# Designing a minibinder against GcvA

The target is GcvA, a bacterial transcriptional regulator. Its site combines an exposed strand edge with neighbouring helices and loops, offering backbone hydrogen bonds, hydrophobic patches and scattered charges.

Target sequence: MLRRQLYSLNGLQSFEAVARHLSFQKAAEELDVTSTAVSHQIKKLEKELGLLLFRRRPRPLTLTPAGELLFPRVQKSLDVLDNAILELRQINNPTELTVSVLNVFASKWLVPRLNDFQRRHPDIDVRLQTSNTVVDLQARTVDIAIRYGQGNYSGLEVHHLIQDQFTPVCSPKLFAYKQNSITPKEISQHTLIHFDWLNYGSEAPSWKNWLAKAELSEINADKGLKFDDENLAIQAAIAGQGIALCSSIHVQDDVKMGFLIQPFDITLPGFIYSVVYLKNHPKKAFILQFVSWLKEQTYI

Starting binder, 79 residues: SRRLLREYRSENREARLTLDSSGIARIDYYIRNPGGKLRRVFRVDFNLKSSRRSEEDFEALARLLFSDALRVIRREERE

A model of the two together, with the target as the first chain:
Amino acid sequence: MLRRQLYSLNGLQSFEAVARHLSFQKAAEELDVTSTAVSHQIKKLEKELGLLLFRRRPRPLTLTPAGELLFPRVQKSLDVLDNAILELRQINNPTELTVSVLNVFASKWLVPRLNDFQRRHPDIDVRLQTSNTVVDLQARTVDIAIRYGQGNYSGLEVHHLIQDQFTPVCSPKLFAYKQNSITPKEISQHTLIHFDWLNYGSEAPSWKNWLAKAELSEINADKGLKFDDENLAIQAAIAGQGIALCSSIHVQDDVKMGFLIQPFDITLPGFIYSVVYLKNHPKKAFILQFVSWLKEQTYI
Amino acid sequence: SRRLLREYRSENREARLTLDSSGIARIDYYIRNPGGKLRRVFRVDFNLKSSRRSEEDFEALARLLFSDALRVIRREERE
Repeated sequence: MLRRQLYSLNGLQSFEAVARHLSFQKAAEELDVTSTAVSHQIKKLEKELGLLLFRRRPRPLTLTPAGELLFPRVQKSLDVLDNAILELRQINNPTELTVSVLNVFASKWLVPRLNDFQRRHPDIDVRLQTSNTVVDLQARTVDIAIRYGQGNYSGLEVHHLIQDQFTPVCSPKLFAYKQNSITPKEISQHTLIHFDWLNYGSEAPSWKNWLAKAELSEINADKGLKFDDENLAIQAAIAGQGIALCSSIHVQDDVKMGFLIQPFDITLPGFIYSVVYLKNHPKKAFILQFVSWLKEQTYI
Repeated sequence: SRRLLREYRSENREARLTLDSSGIARIDYYIRNPGGKLRRVFRVDFNLKSSRRSEEDFEALARLLFSDALRVIRREERE
């Protein structure tokens, strides 16, 4: 393409290094060439653009307004090229993506769908690691995290997947013999199932909050079965041991398969599932394939 | 060391539940290619260790998670 032939890559590389160091000598040392060669590349680029990119006098060396506009864009473009070359070096070696996720999201939503991902992307080996704590991405022990929170993660690449809500669920058999519509007041005739959201404190959904929204605050919200994990609470609900207040995302497959029903229309607002990773991640192209697939699964 | 807790095998699929000395429960799922070789579809490491949970309790949870994974595997076999 003629437009791409208008700009020298050596010139842009020299410009980026000089702009970052604000020194022809330091840029030349980094690039393993002479200062004269770097200066020649800069002069050639300035001539091709018809604009000066540096103010050489008075000292110290500074960027012109044109140089300041160009510098961040050249840096970003060179990073894209570097990432593309890294991808080529991995073409004969399957890429491993290590993903940190909540236990319940892995077990109830992600694992059931992973065979489809592997079939579509046999060159990507996905490894899930569950954690009950927020993993430090700067430690580079995982490539990406699927986080469940308010959706704000300063300094990271963030892709929102889906807004959750919390809904009562139970075995169909708790209401199987009823011929009339089920009203929220009938919850008083059944055991409440609770579980802990250890890292969410007072923001965690509770039967107290649900009962208040249902205008049933007279019902004792503190009694019932208590579990330390949502997976166990879901199994207790499937077994007909009571009504659990669960993430709609985590129970959607059990509802679709008929193991659970949602007996009431009243829900509580939930948190947001988001994929997060470090900016300029070396595996970004593979991460984006996984993110694209995740988004497709949330619309099915 | 890592020990085998449960295994599932069918003509074209295998799944394994293992547990290591650090308390990591691992599910590996494999599909057999037409040429007869197994290919791993995924690996999931569940860190189920908790100060609130006995060793019996986290093994029970690990077996539950494996049973959930088997429901997906058996559904796919019927396709």

The binder's fourth strand pairs with the target backbone at L128 and T130. The following loop reaches target D196 and D228, and a binder helix runs across target L232, Q235, K108 and P112. The structures and binding effects described here are all computed, with nothing measured.

Every substitution is in the binder. Each trial modifies the current lead, initially the starting design, and is compared with it.

## Trial 1: positions 53 and 71

Carrying R to Y at positions 53 and 71, the design is probably a far weaker binder than the current lead. Binder R53 and R71 form salt bridges with target D228 and D254, respectively, which neutral tyrosine cannot replace. That loss may be responsible, although the variant cannot be placed reliably on the target. Neither substitution is kept.

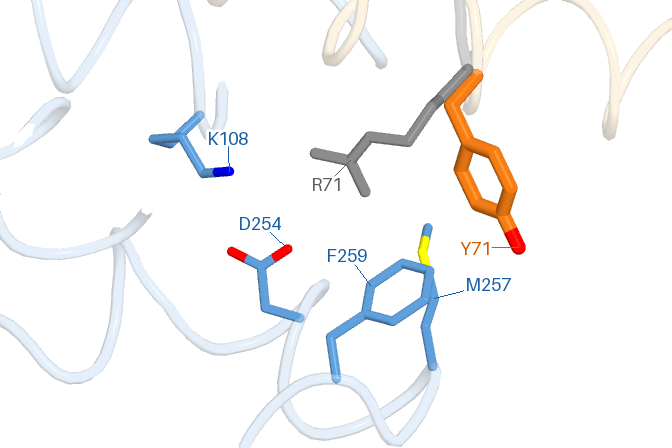
R to Y at position 71, with the old side chain gray, the new one orange, and target K108, D254, M257 and F259 blue. These views use one predicted model apiece and draw its polar contacts as dashes; some don't hold up in repeat predictions, and the text doesn't count them.

## Trial 2: positions 45, 68 and 75

Adding D to L at position 45, D to S at 68 and R to A at 75 should make binding much weaker. Binder D45 pairs with the target strand through its backbone, D68 forms a salt bridge with target K108, and R75 has no steady partner. Serine's lack of charge is one plausible cause, but the new contacts are too uncertain to read. The current lead stays.

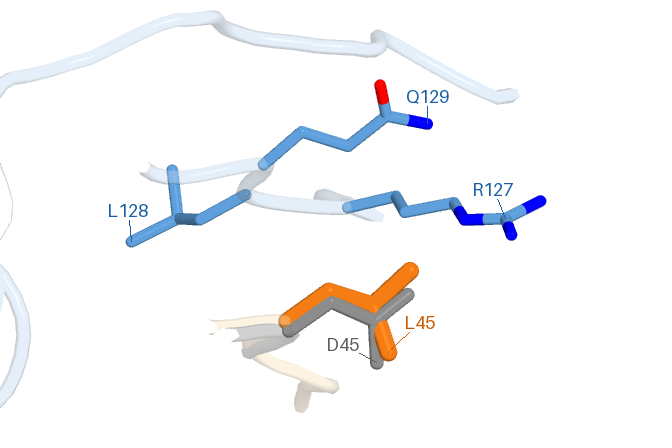
D to L at position 45, beside target R127, L128 and Q129.

## Trial 3: positions 46 and 61

The substitutions F to Y at position 46 and L to F at 61 greatly boost predicted affinity. Binder Y46 lies against target N103, A106, S107 and T130, just as phenylalanine does. At 61, leucine reaches only target L232, while the larger ring also covers D229 and N231. Broader packing is a reasonable explanation, though tyrosine's hydroxyl may also suit its partly polar surroundings. Both substitutions are carried forward into the current lead.

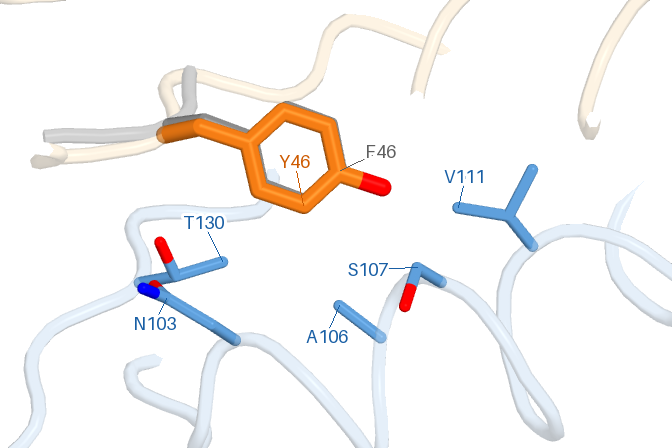
F to Y at position 46, among target N103, A106, S107, V111 and T130.

## Trial 4: positions 48, 61 and 69

If L to Y at position 48, F to R at 61 and A to V at 69 are made, binding is likely to be far poorer. Binder R61 gains a salt bridge with target D229 but gives up the ring's packing, which may be worth more. Position 48 loses its faint contact with target N103, binder V69 only grazes target V111, and binder Y46 loses target A106 and S107. The variant is dropped.

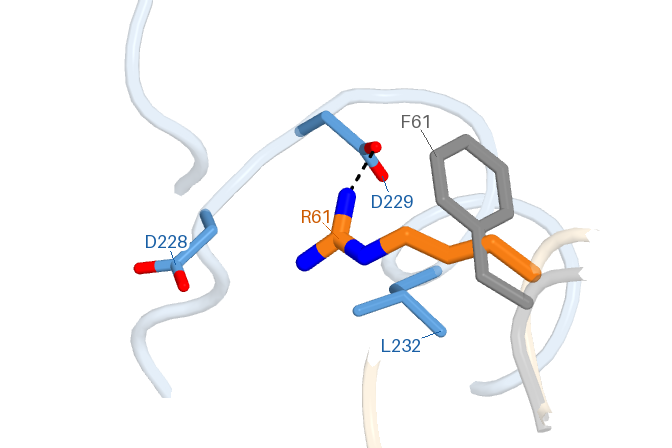
F to R at position 61 near target D228, D229 and L232, with the old binder overlaid on the new pose.

## Trial 5: positions 39, 41 and 45

With R to L at position 39, V to H at 41 and D to H at 45, the design probably binds much more weakly. Binder V41 rests against target N115 and Q118, whereas histidine merely brushes Q118 and D125. Position 39 loses its slight contact with Q118, and binder F42 shifts its packing from target V111 to Q118. Backbone pairing at 45 survives, so disturbed side-chain packing seems the likelier cause. Nothing is kept.

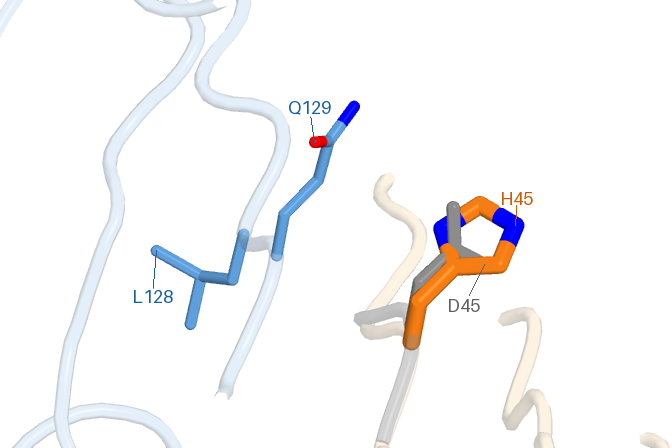
D to H at position 45, beside target L128 and Q129.

## Trial 6: positions 48 and 76

Introducing L to V at position 48 and E to K at 76 should weaken binding sharply. Binder E76 sits against target N115 and hydrogen-bonds to it, while lysine only skims target P112. The shorter V48 also loses leucine's marginal contact with target N103. Either loss could contribute, and the current lead stands.

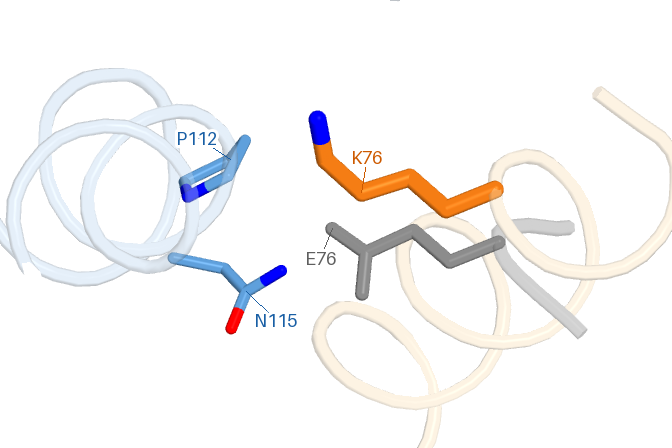
E to K at position 76, near target P112 and N115.

## Trial 7: positions 41 and 68

The substitutions V to Y at position 41 and D to Y at 68 compromise predicted affinity. Binder Y68 contacts target S107, K108, N231 and Q235 and hydrogen-bonds to Q235, but aspartate's salt bridge with K108 is gone. Binder Y41 retains target Q118 and loses N115. The added packing apparently fails to repay these losses, so the pair is set aside.

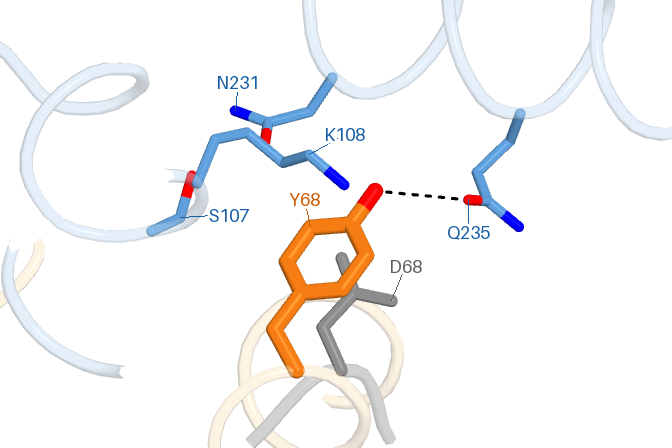
D to Y at position 68, among target S107, K108, N231 and Q235.

## Trial 8: positions 39, 64 and 76

If the binder takes R to Y at position 39, L to F at 64 and E to H at 76, binding is likely to be much poorer. In the current lead, R39 grazes target Q118, L64 rests on target Q235, and E76 hydrogen-bonds to target N115. Rings may fit these spots badly, but no dependable binding pose emerges to show it. All three are discarded.

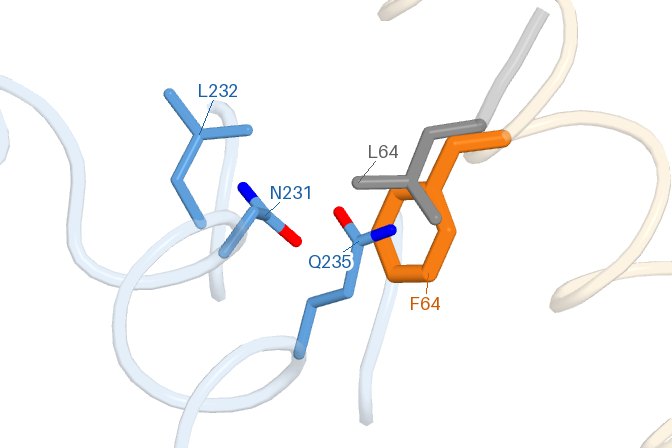
L to F at position 64, near target N231, L232 and Q235.

## Trial 9: positions 46, 61 and 75

Carrying Y to F at position 46, F to L at 61 and R to K at 75, the design is probably a far weaker binder. Position 46 keeps its neighbours, but L61 retreats from target D229 and N231 to L232 alone. K75 loses the contact that arginine makes with target M257 in the current lead, while binder R53 gains a salt bridge with D229. This reversal is consistent with trial 3, without isolating any position. The current lead remains.

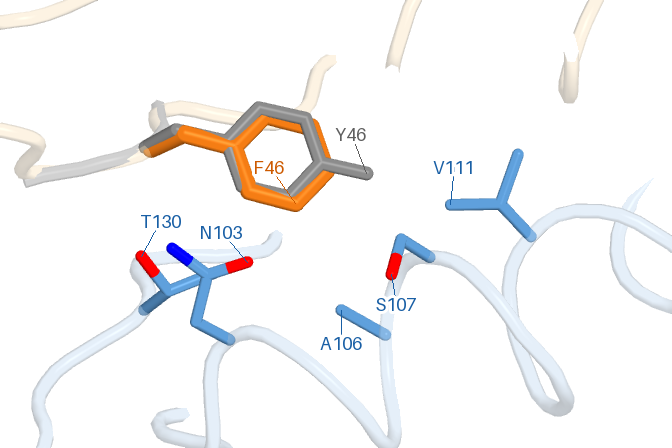
Y to F at position 46, among target N103, A106, S107, V111 and T130.

## Trial 10: positions 39, 52 and 71

Adding R to M at position 39, R to P at 52 and R to E at 71 should make binding far weaker. Binder R39 is peripheral, but R52 pairs with target D196, and R71 pairs with target D254 while lying against F259. Proline removes a charge and constrains the loop, and glutamate could repel D254 even if it suits nearby target K108. These are inferences, since the variant's placement is uncertain. It is not kept.

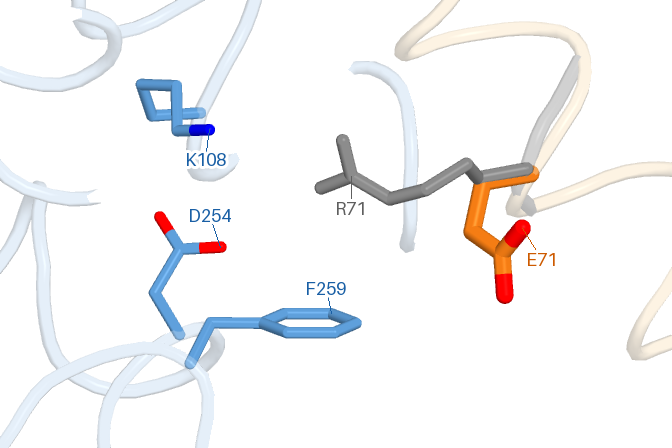
R to E at position 71 near target K108, D254 and F259, with the variant overlaid on the earlier pose.

## Trial 11: positions 53 and 65

The substitutions R to K at position 53 and L to M at 65 severely reduce predicted affinity. Binder R53 pairs with target D228, and L65 sits against target N231. Lysine preserves charge and methionine hydrophobicity, so side-chain shape may matter, but there is no trustworthy pose to explain the result. Both are dropped.

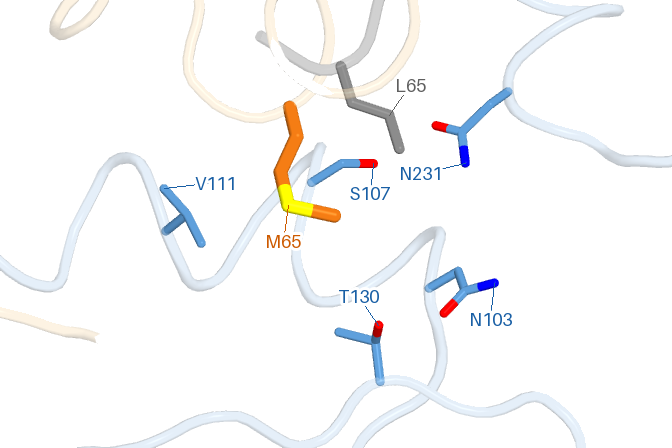
L to M at position 65, among target N103, S107, V111, T130 and N231.

## Trial 12: positions 41 and 48

If V to L at position 41 and L to Y at 48 are made, binding is likely to be far poorer. Binder Y48 makes fuller contact with target N103, but L41 keeps only target Q118, losing N115, and binder Y46 loses target A106. Valine favors strand geometry more than leucine does, which might contribute. These modest contact changes do not explain so large an effect. The current lead stays.

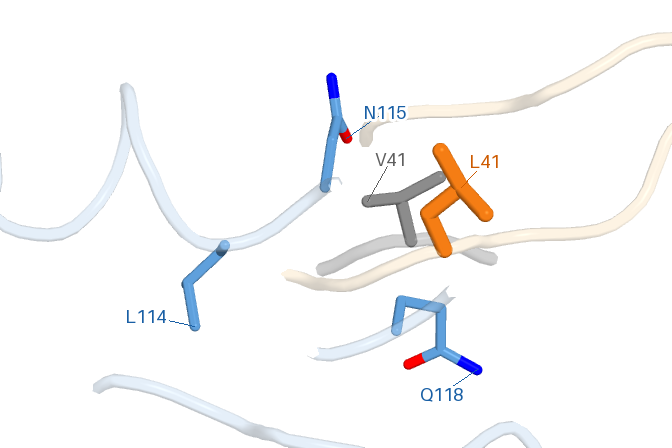
V to L at position 41, beside target L114, N115 and Q118.

## Trial 13: positions 46, 48 and 61

With Y to L at position 46, L to Q at 48 and F to Y at 61, the design probably binds far more weakly. Leucine removes the ring lying against target S107 and T130, glutamine alters a light contact with target N103, and tyrosine adds a hydroxyl near target D229 and L232. Either aromatic site could be upset, but the new arrangement is unresolved. None is retained.

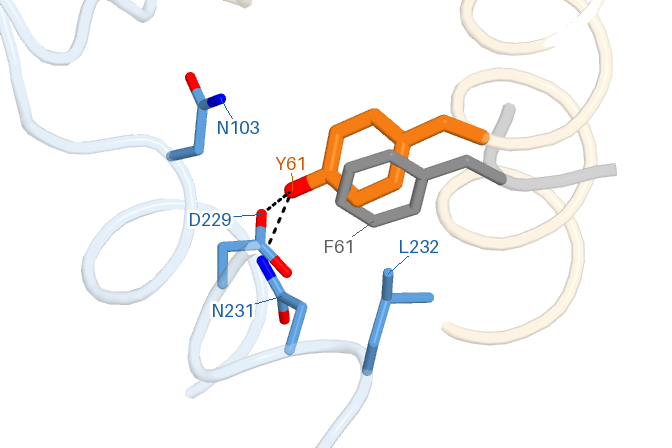
F to Y at position 61, near target N103, D229, N231 and L232.

## Trial 14: positions 42 and 44

Introducing F to L at position 42 and V to L at 44 should greatly weaken binding. Binder F42 covers target V111 and L114, and V44 meets target L128. Both replacements are hydrophobic, yet the variant finds no convincing seat on the target. This suggests that the strand needs particular shapes on this face. The current lead is unchanged.

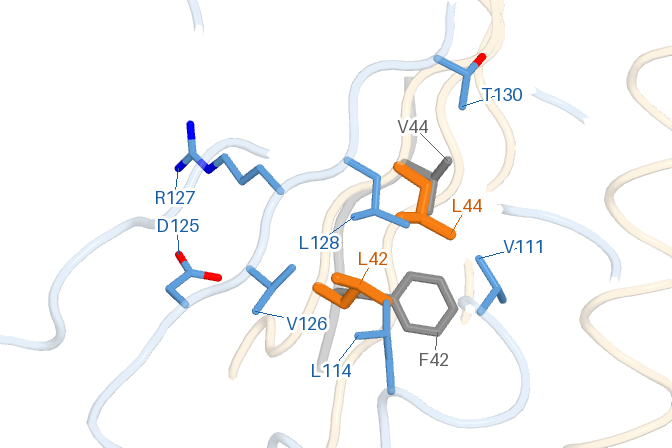
F to L at position 42 and V to L at 44 near target V111, L114 and L128, with the variant overlaid on the earlier pose.

## Trial 15: positions 39, 70 and 72

The substitutions R to K at position 39, L to V at 70 and V to N at 72 boost predicted affinity. Position 39 trades a glancing contact with target Q118 for one with P122, position 70 still has no steady partner, and N72 rests on target P112 as valine does.

Elsewhere, binder N47 gains a backbone hydrogen bond to target N103, though this also appears in the unsuccessful trials 5 and 6. Binder R71 escapes the like charge of target K108 but loses its bridge to D254, and binder E76 loses its hydrogen bond to target N115. The contacts offer no clear explanation. All three substitutions are carried forward.

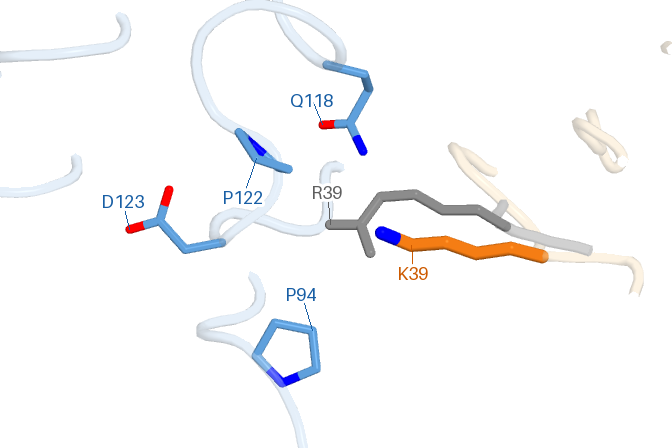
R to K at position 39, near target P94, Q118, P122 and D123.

## The final design and what GcvA wants

The best design comes from trial 15 and is predicted to bind far better than the start. It carries K39, Y46, F61, V70 and N72.

Final sequence: SRRLLREYRSENREARLTLDSSGIARIDYYIRNPGGKLKRVFRVDYNLKSSRRSEEDFEAFARLLFSDAVRNIRREERE

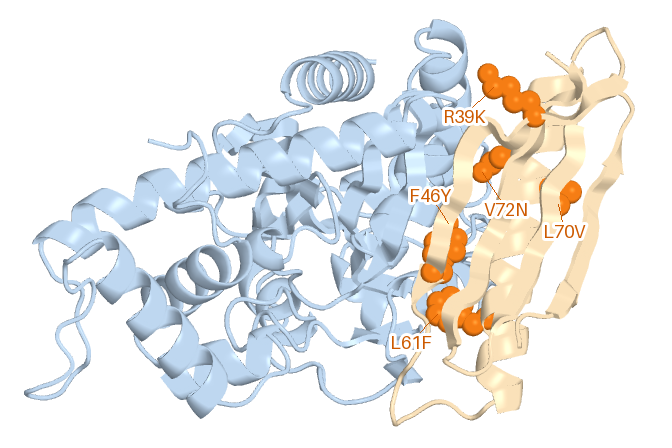
The final complex, with the target pale blue, the binder pale orange, and side chains that differ from the start as orange spheres.

The predictions favor a binder strand whose backbone, at positions 43 and 45, pairs with target V126, L128 and T130. Around it, they favor compact V41 against target Q118, aromatic F42 against target L114, and V44 against target V111 and L128. The clearest gain comes from Y46 and F61 together, with tyrosine beside target S107 and T130 and phenylalanine across target D229, N231 and L232.

They also favor complementary charges: binder R52 and R53 facing target D196 and D228, and binder D68 facing target K108. Along the helix, L64, R71 and N72 supply packing against target Q235, F259 and P112, respectively.

The changes to avoid, on these predictions, are removing those charge pairs, shrinking or charging position 61, and enlarging position 41. Even conservative swaps at the interface deserve caution. Because every trial combines substitutions, each single-position preference remains an inference.